User: The target is ribulose-phosphate 3-epimerase from Spirochaetales, and the binder is a 66-residue minibinder.

Target sequence: MWFSKSSRNQAGDDIFSKIAPSIFACDFTDILNSIKKAEISGCKYLHLDIMDGHFVPNISFGPKISSEILDKTILLGDVHLMIENPLFFLDMFNHKNVQFITVHFESFVEEEKKLIDIIDKIHSLGKKAGVSIKPATDIKILIHYLELFDLVLVMTVEPGFSGQKMIEPALDKIDKLQDIRRSKSYSYMIEADGGINFENARSLIKRGADLLVMGSAFFK

Starting binder sequence: SIREEIAEVLEEFESDGLVEELKGHKPLRILYNRMRSKLENGEPLPERFAKIAIKLFRRFRREVRQ

The two are predicted to dock like this:
């Protein structure tokens, strides 16, 4: 029987349970060690950035690689679909460890019936439904849909690019989402992605973020 | 069952004349049509989706019932 600080209590440093490392930022030539780092740190999620070169000007990886990564860990999948036709691909992201599937609201402007169809489909897969907004997207377009989602992802950088500094005006959306959630008794989680590091993470949590996507700052 | 609960909620909503009030609330109007379609056509109804819909319709009913 072993006695150690790691086996008793992680009191006082629980920030990692609120960090979802973005696997896209890891060293893909040594991906198992990157996964192990996230597990040992105490993370609950891996953030899976799915980019198709059309919705954003970058290509990342797809369902096969996502499933193989999730097969190698106890961590839950936090799938972020930055793709033009997310409804077509939903069935491919149904790995048992996937908990969230997030789509961008900008894909459904003037097609809100399709957005509700996607929420219905995500739930039929046994997953939680997320929505994301780009830095330039005003939170007002989302307000009437907030209660339909389990998670709202605030992008604090433009999606599809790496190494960006946080876009500070986008942080006001976190404040607004926290205020709305409290005043209306809504239950969505607030996620933030872009320019997050260990120096600013606790400030974002204080503003109301429940989950923080961290890329290169986590894996360095 | 969750299917029976959503059906009862929608019947109360309809009998109170609240369907017309949805014209000013596009997301809830779309959700109402989706739920009604699922019930009438025997489509699968995920429990979490149904619980969200029930909560939304009950809240709306309380807010406009006056």
């Amino acid at each position: 029987m072993w006695f150690s600080k790691s086996s008793r209590n992680q009191a006082g440093d629980d920030i990692f349970s609120k960090i979802a490392p973005s696997i896209f930022a890891c060293d893909f030539t040594d991906i198992l060690n990157s996964i192990k780092k996230a597990e040992i740190s105490g993370c609950k999620y891996l953030h899976l950035d799915i980019m198709d070169g059309h919705f954003v000007p970058n290509i990342s990886f797809g369902p096969k690689i996502s499933s193989e990564i999730l097969d190698k860990t106890i961590l839950l999948g936090d799938v972020h679909l930055m793709i033009e036709n997310p409804l077509f691909f939903l069935d491919m992201f149904n790995h048992k460890n996937v908990q969230f599937i997030t789509v961008h609201f900008e894909s459904f402007v003037e097609e809100e019936k399709k957005l509700i169809d996607i929420i219905d489909k995500i739930h039929s897969l046994g997953k939680k439904a997320g929505v994301s907004i780009k830095p330039a997207t005003d939170i007002k377009i989302l307000i009437h849909y907030l209660e339909l989602f389990d998670l709202v992802l605030v992008m604090t950088v433009e999606p599809g690019f790496s190494g960006q500094k946080m876009i500070e005006p986008a942080l006001d959306k976190i404040d607004k989402l926290q205020d709305i959630r409290r005043s209306k008794s809504y239950s969505y989680m607030i996620e933030a992605d872009g320019g997050i590091n260990f120096e600013n993470a606790r400030s974002l949590i204080k503003r109301g973020a429940d989950l923080l996507v961290m890329g290169s700052a986590f894996f360095k | 069952s969750i299917r029976e609960e959503i059906a009862e909620v929608l019947e109360e909503f309809e009998s109170d004349g609240l369907v017309e009030e949805l014209k000013g609330h596009k997301p809830l109007r779309i959700l109402y049509n989706r739920m009604r379609s699922k019930l009438e056509n025997g489509e699968p109804l995920p429990e979490r989706f149904a619980k969200i819909a029930i909560k939304l319709f009950r809240r709306f009913r309380r807010e406009v019932r006056q």

What is the site like?

Reply: It is mostly helical, with hydrophobic I116, I119 and L148 among charged residues such as E112, D120, E147 and D150. The binder meets it with helices 3 and 4 and the loop between them. Residues numbered above 100 are the target's, and the others discussed here are the binder's. All structures and binding outcomes come from computation, not measurement.

User: Does R34→H reduce the binder's predicted affinity for the target?

Reply: No, it is predicted to raise it. In helix 3, R34 forms salt bridges with the target's D117 and D120. Histidine instead rests against I116 and D120 and hydrogen bonds to D120. The binder's K38 and P46 also settle against D120, and F49 against I116, although I52 loosens from L148. The shorter side chain may allow a closer fit. This mutant becomes the parent sequence, the best so far and the basis for further replacements.

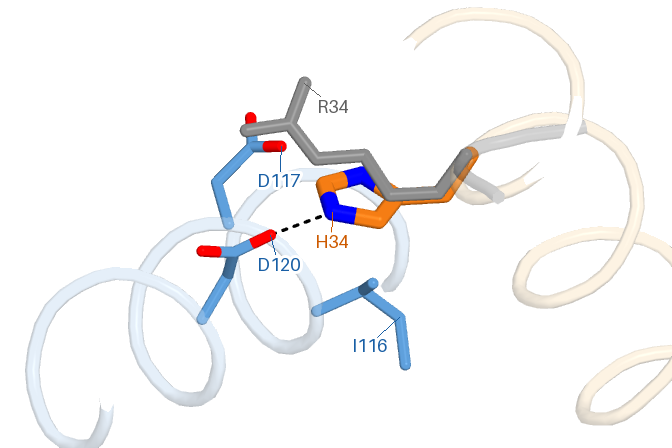
R34→H, with the old side chain gray, the new one orange, and target residues I116, D117 and D120 blue. Each close-up shows one of several predicted models, with close polar atoms joined by dashes; the text goes by what most predictions agree on, which may be fewer bonds.

User: Suppose someone swaps in I52→V. Is that an upgrade for binding?

Reply: No, a predicted downgrade. I52, in helix 4, only grazes the target's H123, E147, L148 and D150. Valine brushes just E147 and L148, and the binder's F49 loses contact with I116. Valine probably offers too little reach, and the parent sequence stays.

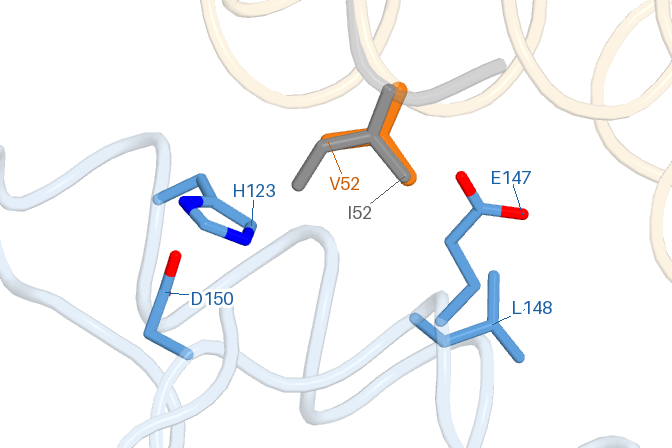
I52→V beside target residues H123, E147, L148 and D150.

User: If the parent sequence acquires I52→N, which direction does binding move?

Reply: Upward, according to the prediction. Asparagine turns those glancing contacts into packing against the target's L148 and a hydrogen bond to its backbone, which plausibly anchors helix 4. The binder's L31 now meets I116, K55 meets E147, and the F49 backbone hydrogen bonds to H123, while K26 loses its salt bridge with E112. The replacement is carried forward.

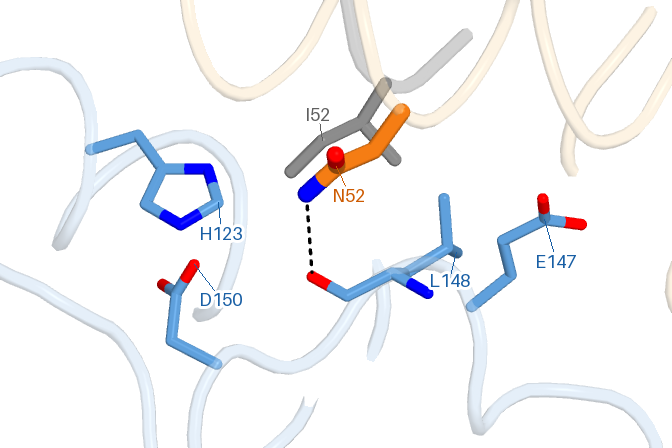
I52→N beside target residues H123, E147, L148 and D150.

User: Is binding gained or reduced with P27→V?

Reply: Gained, in the model. Both residues lie against the target's H144 and Y145, but the neighbouring binder residue K26 now leans on E112 and recovers its salt bridge. Removing proline's backbone constraint may let this part of helix 3 sit better. V27 joins H34 and N52 in the parent sequence.

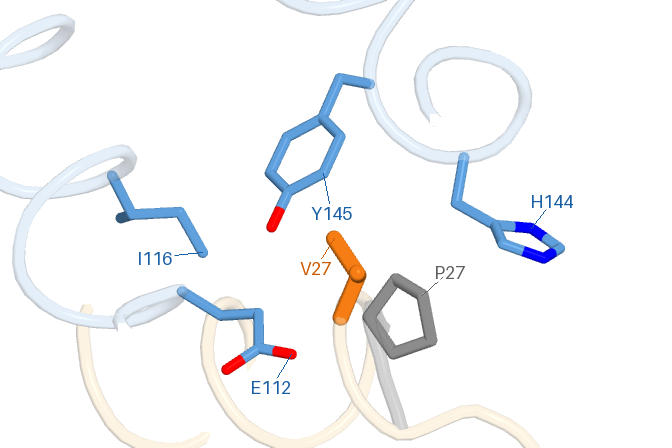
P27→V with target residues E112, I116, H144 and Y145.

User: Is binding impaired by K38→Y?

Reply: Yes, predicted binding is severely impaired. K38, in helix 3, lies against the target's D120 and forms a salt bridge with it. The mutant cannot be placed reliably on the target, so its contacts are unknown. Losing the charge and adding a bulky ring are both possible causes. K38 stays.

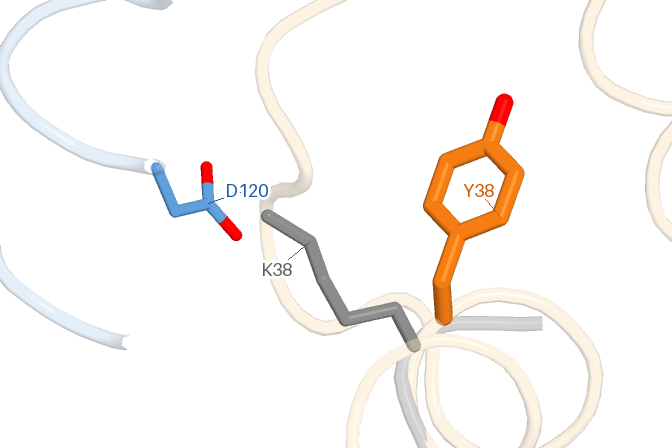
K38→Y near target residue D120, with the mutant laid onto the parent sequence's pose.

User: Should I expect F49→W to boost binding?

Reply: No, expect a steep decline. F49, in helix 4, nestles against the target's I119, D120 and H123. Tryptophan also reaches I116 and L148 and hydrogen bonds to D120, but the backbone hydrogen bond to H123 disappears. The binder's V27, L31 and P46 lose contact with H144, L148 and D120, respectively. The larger ring may gain its own contacts at the expense of the surrounding fit. F49 is retained.

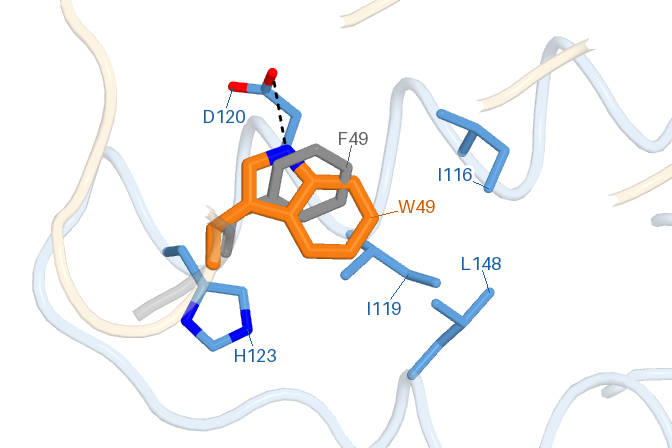
F49→W among target residues I116, I119, D120, H123 and L148.

User: Does H34→F reduce the binder's predicted affinity?

Reply: Yes, computed affinity falls sharply. H34 hydrogen bonds to the target's K113 and D120 in the parent sequence. Phenylalanine touches I116, D117 and D120 but can make neither bond, and the binder's L31 parts from L148. This suggests that a ring needs polar atoms to suit this charged spot. H34 remains.

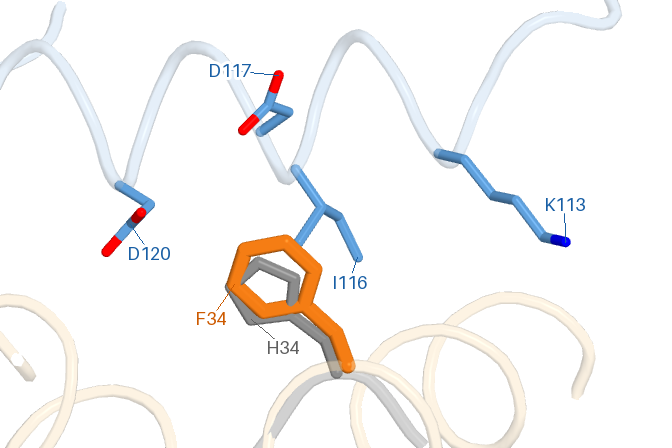
H34→F with target residues K113, I116, D117 and D120.

User: Suppose L56→I is swapped in. Would that be an upgrade?

Reply: No, the prediction is more of a wash. Either side chain at this helix 4 position rests on the target's E147 and L148, though with isoleucine the binder's K55 slips off E147. The two isomers seem to cover the patch about equally well, and the parent sequence keeps leucine.

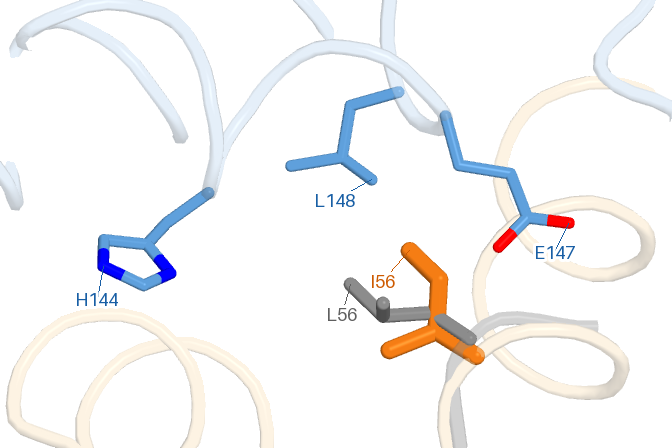
L56→I near target residues H144, E147 and L148.

User: If the parent sequence picks up N52→Y, which way does binding go?

Reply: Far downward, in the prediction. Tyrosine contacts the target's L148 and D150 and hydrogen bonds to D150, but gives up the bond to the L148 backbone. The binder's F49 also loses its backbone bond to H123, and R59 leaves Y186. The new bond apparently cannot make up for these losses, so N52 stays.

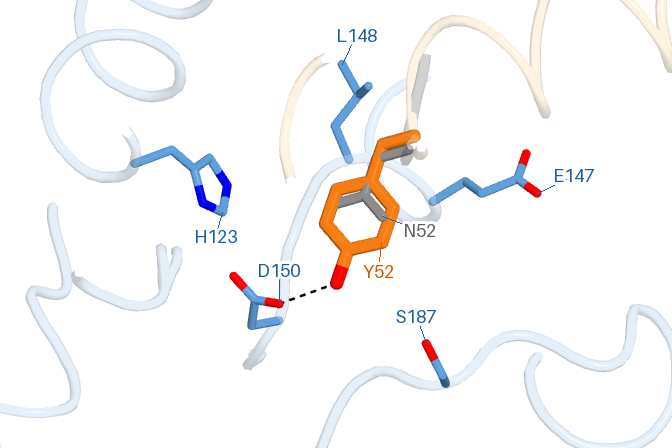
N52→Y with target residues H123, E147, L148, D150 and S187.

User: Is binding gained or reduced with R61→I?

Reply: Neither; predicted binding is about unchanged. This position is in helix 4, but neither arginine nor isoleucine engages the target consistently, which probably explains the indifference. The replacement is not kept.

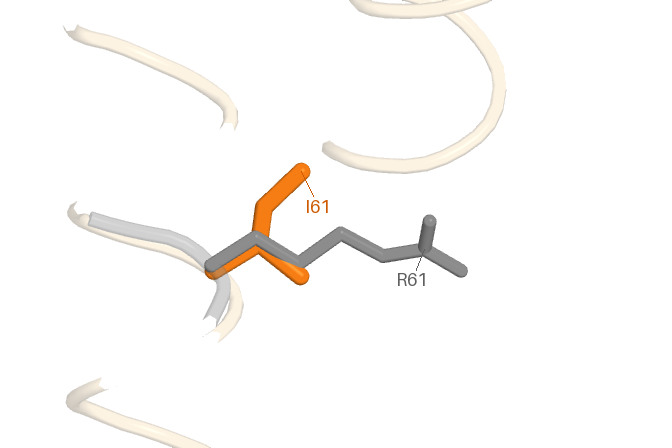
R61→I, with no target residue close enough to be drawn.

User: Is binding impaired by N52→D?

Reply: Yes, modelled binding is heavily impaired. Aspartate still touches the target's L148, but lacks the amide group that can donate a hydrogen bond to its backbone. It also puts a negative charge near D150, and the binder's F49 loses its backbone bond to H123. Both repulsion and lost bonding may contribute. The parent sequence is unchanged.

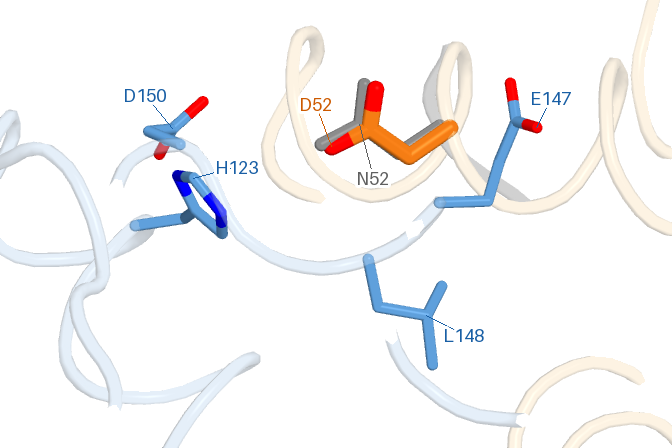
N52→D beside target residues H123, E147, L148 and D150.

User: Should I expect a boost from N52→V?

Reply: No, expect a large decline. Valine keeps contact with the target's L148 but not the backbone hydrogen bond. The binder's L31 separates from L148, P46 from D120, and E63 loses its salt bridge with K184. Since valine adds neither charge nor much bulk, the missing hydrogen bond is a likely problem shared with tyrosine and aspartate. N52 is retained.

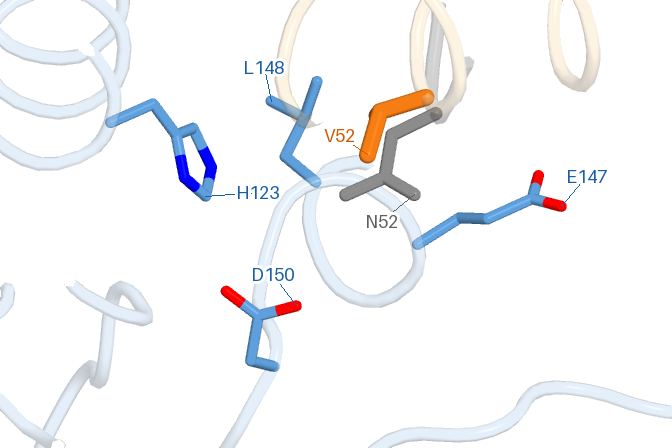
N52→V beside target residues H123, E147, L148 and D150.

User: Does F49→Y reduce predicted affinity for the target?

Reply: Yes, it is predicted to reduce it greatly. Phenylalanine fits against the target's I119, D120 and H123, whereas the tyrosine mutant has no dependable bound arrangement. The added hydroxyl may be hard to accommodate, but there are no reliable contacts to confirm that. F49 stays.

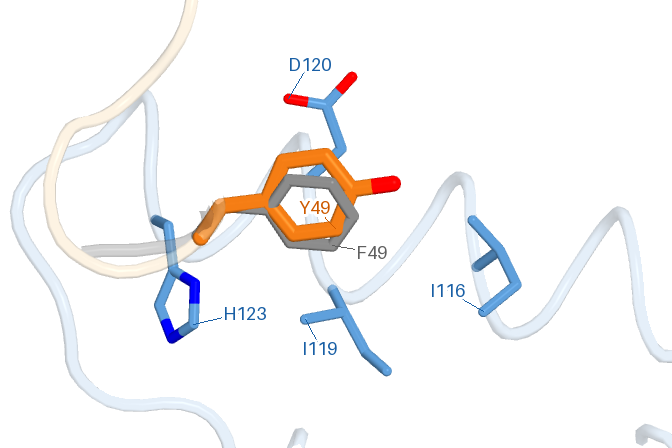
F49→Y among target residues I116, I119, D120 and H123.

User: Suppose someone introduces K55→F. Is that an upgrade for binding?

Reply: No, it is a computed downgrade. K55, in helix 4, lies along the target's E147. Phenylalanine extends that contact to S185 and Y186, and the binder's N52 gains packing and a backbone hydrogen bond at E147. However, the binder's R59 loses its E147 salt bridge and Y186 contact, and its charge ends up near the positive K184. The ring seems to displace a useful neighbour, so lysine is kept.

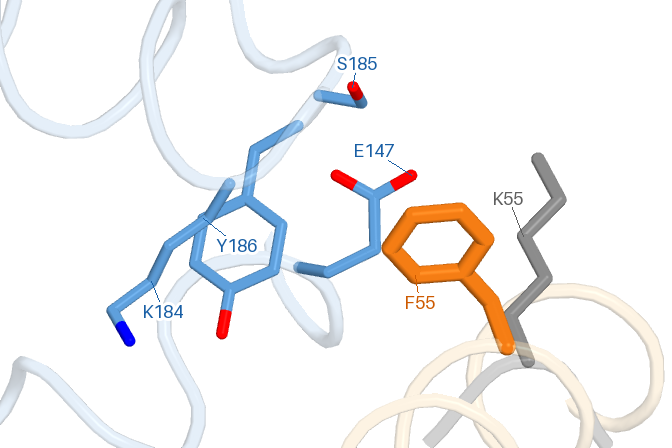
K55→F with target residues E147, K184, S185 and Y186.

User: If the parent sequence takes on H34→K, where does binding move?

Reply: Probably nowhere; the prediction stays about flat. Lysine keeps the contacts with the target's I116 and D120 and trades histidine's hydrogen bonds for salt bridges with D117 and D120. The binder's F49 gains contact with I116, while L31 loses it and P46 leaves D120. Arginine makes the same bridges in the starting design yet trails histidine there, so the bridges alone do not explain the outcome. H34 stays.

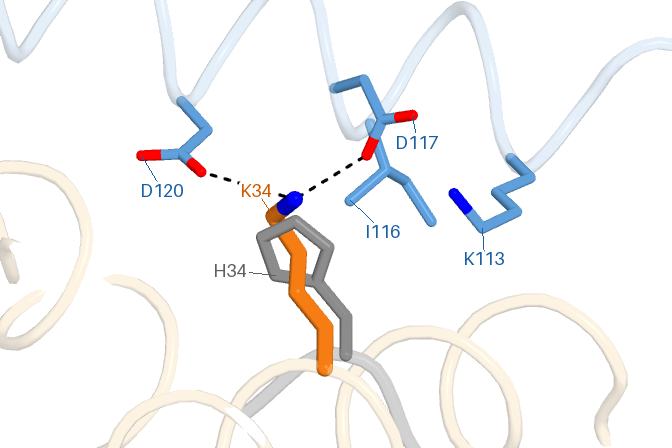
H34→K with target residues K113, I116, D117 and D120.

User: Is binding gained or reduced with E63→R?

Reply: Greatly reduced, in the model. E63, in helix 4, forms a salt bridge with the target's K184. Arginine puts a positive charge beside that lysine, presumably turning attraction into repulsion. The parent sequence keeps E63.

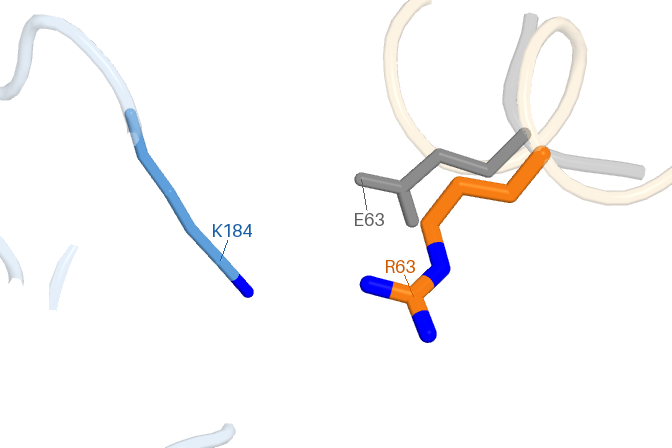
E63→R next to target residue K184.

User: Which design comes out best overall?

Reply: The mutant carrying P27→V/R34→H/I52→N. It is predicted to bind far better than the starting design, and its interface is modelled with confidence.

Final sequence: SIREEIAEVLEEFESDGLVEELKGHKVLRILYNHMRSKLENGEPLPERFAKNAIKLFRRFRREVRQ

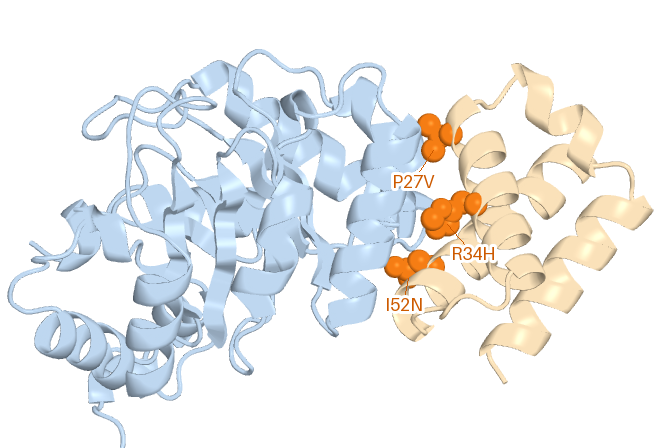
The whole final complex, with the target pale blue, the binder pale orange, and the side chains from P27→V/R34→H/I52→N as orange spheres.

User: What does this target want from a binder?

Reply: The predictions favor a closely fitted hydrophobic centre. The binder's V27 covers H144 and Y145, I30 and L31 meet I116, F49 sits against I119 and H123, and L56 covers L148, where isoleucine does about as well.

Around that centre, they favor specific polar partners. Position 52 does best with asparagine, bonded to the target's L148 backbone, and position 34 with histidine or lysine engaging D120. Complementary charges complete the interface, pairing the binder's K26 with E112, K38 with D120, R48 with D150, R59 with E147 and E63 with K184, though of these only K38 and E63 are probed by replacement.

The predictions argue against enlarging F49, against valine, aspartate or tyrosine at 52, against phenylalanine at 34 or 55, against tyrosine at 38, and against reversing the charge at 63. Extra contacts from a larger side chain appear to be a poor trade here when they cost existing hydrogen bonds or salt bridges.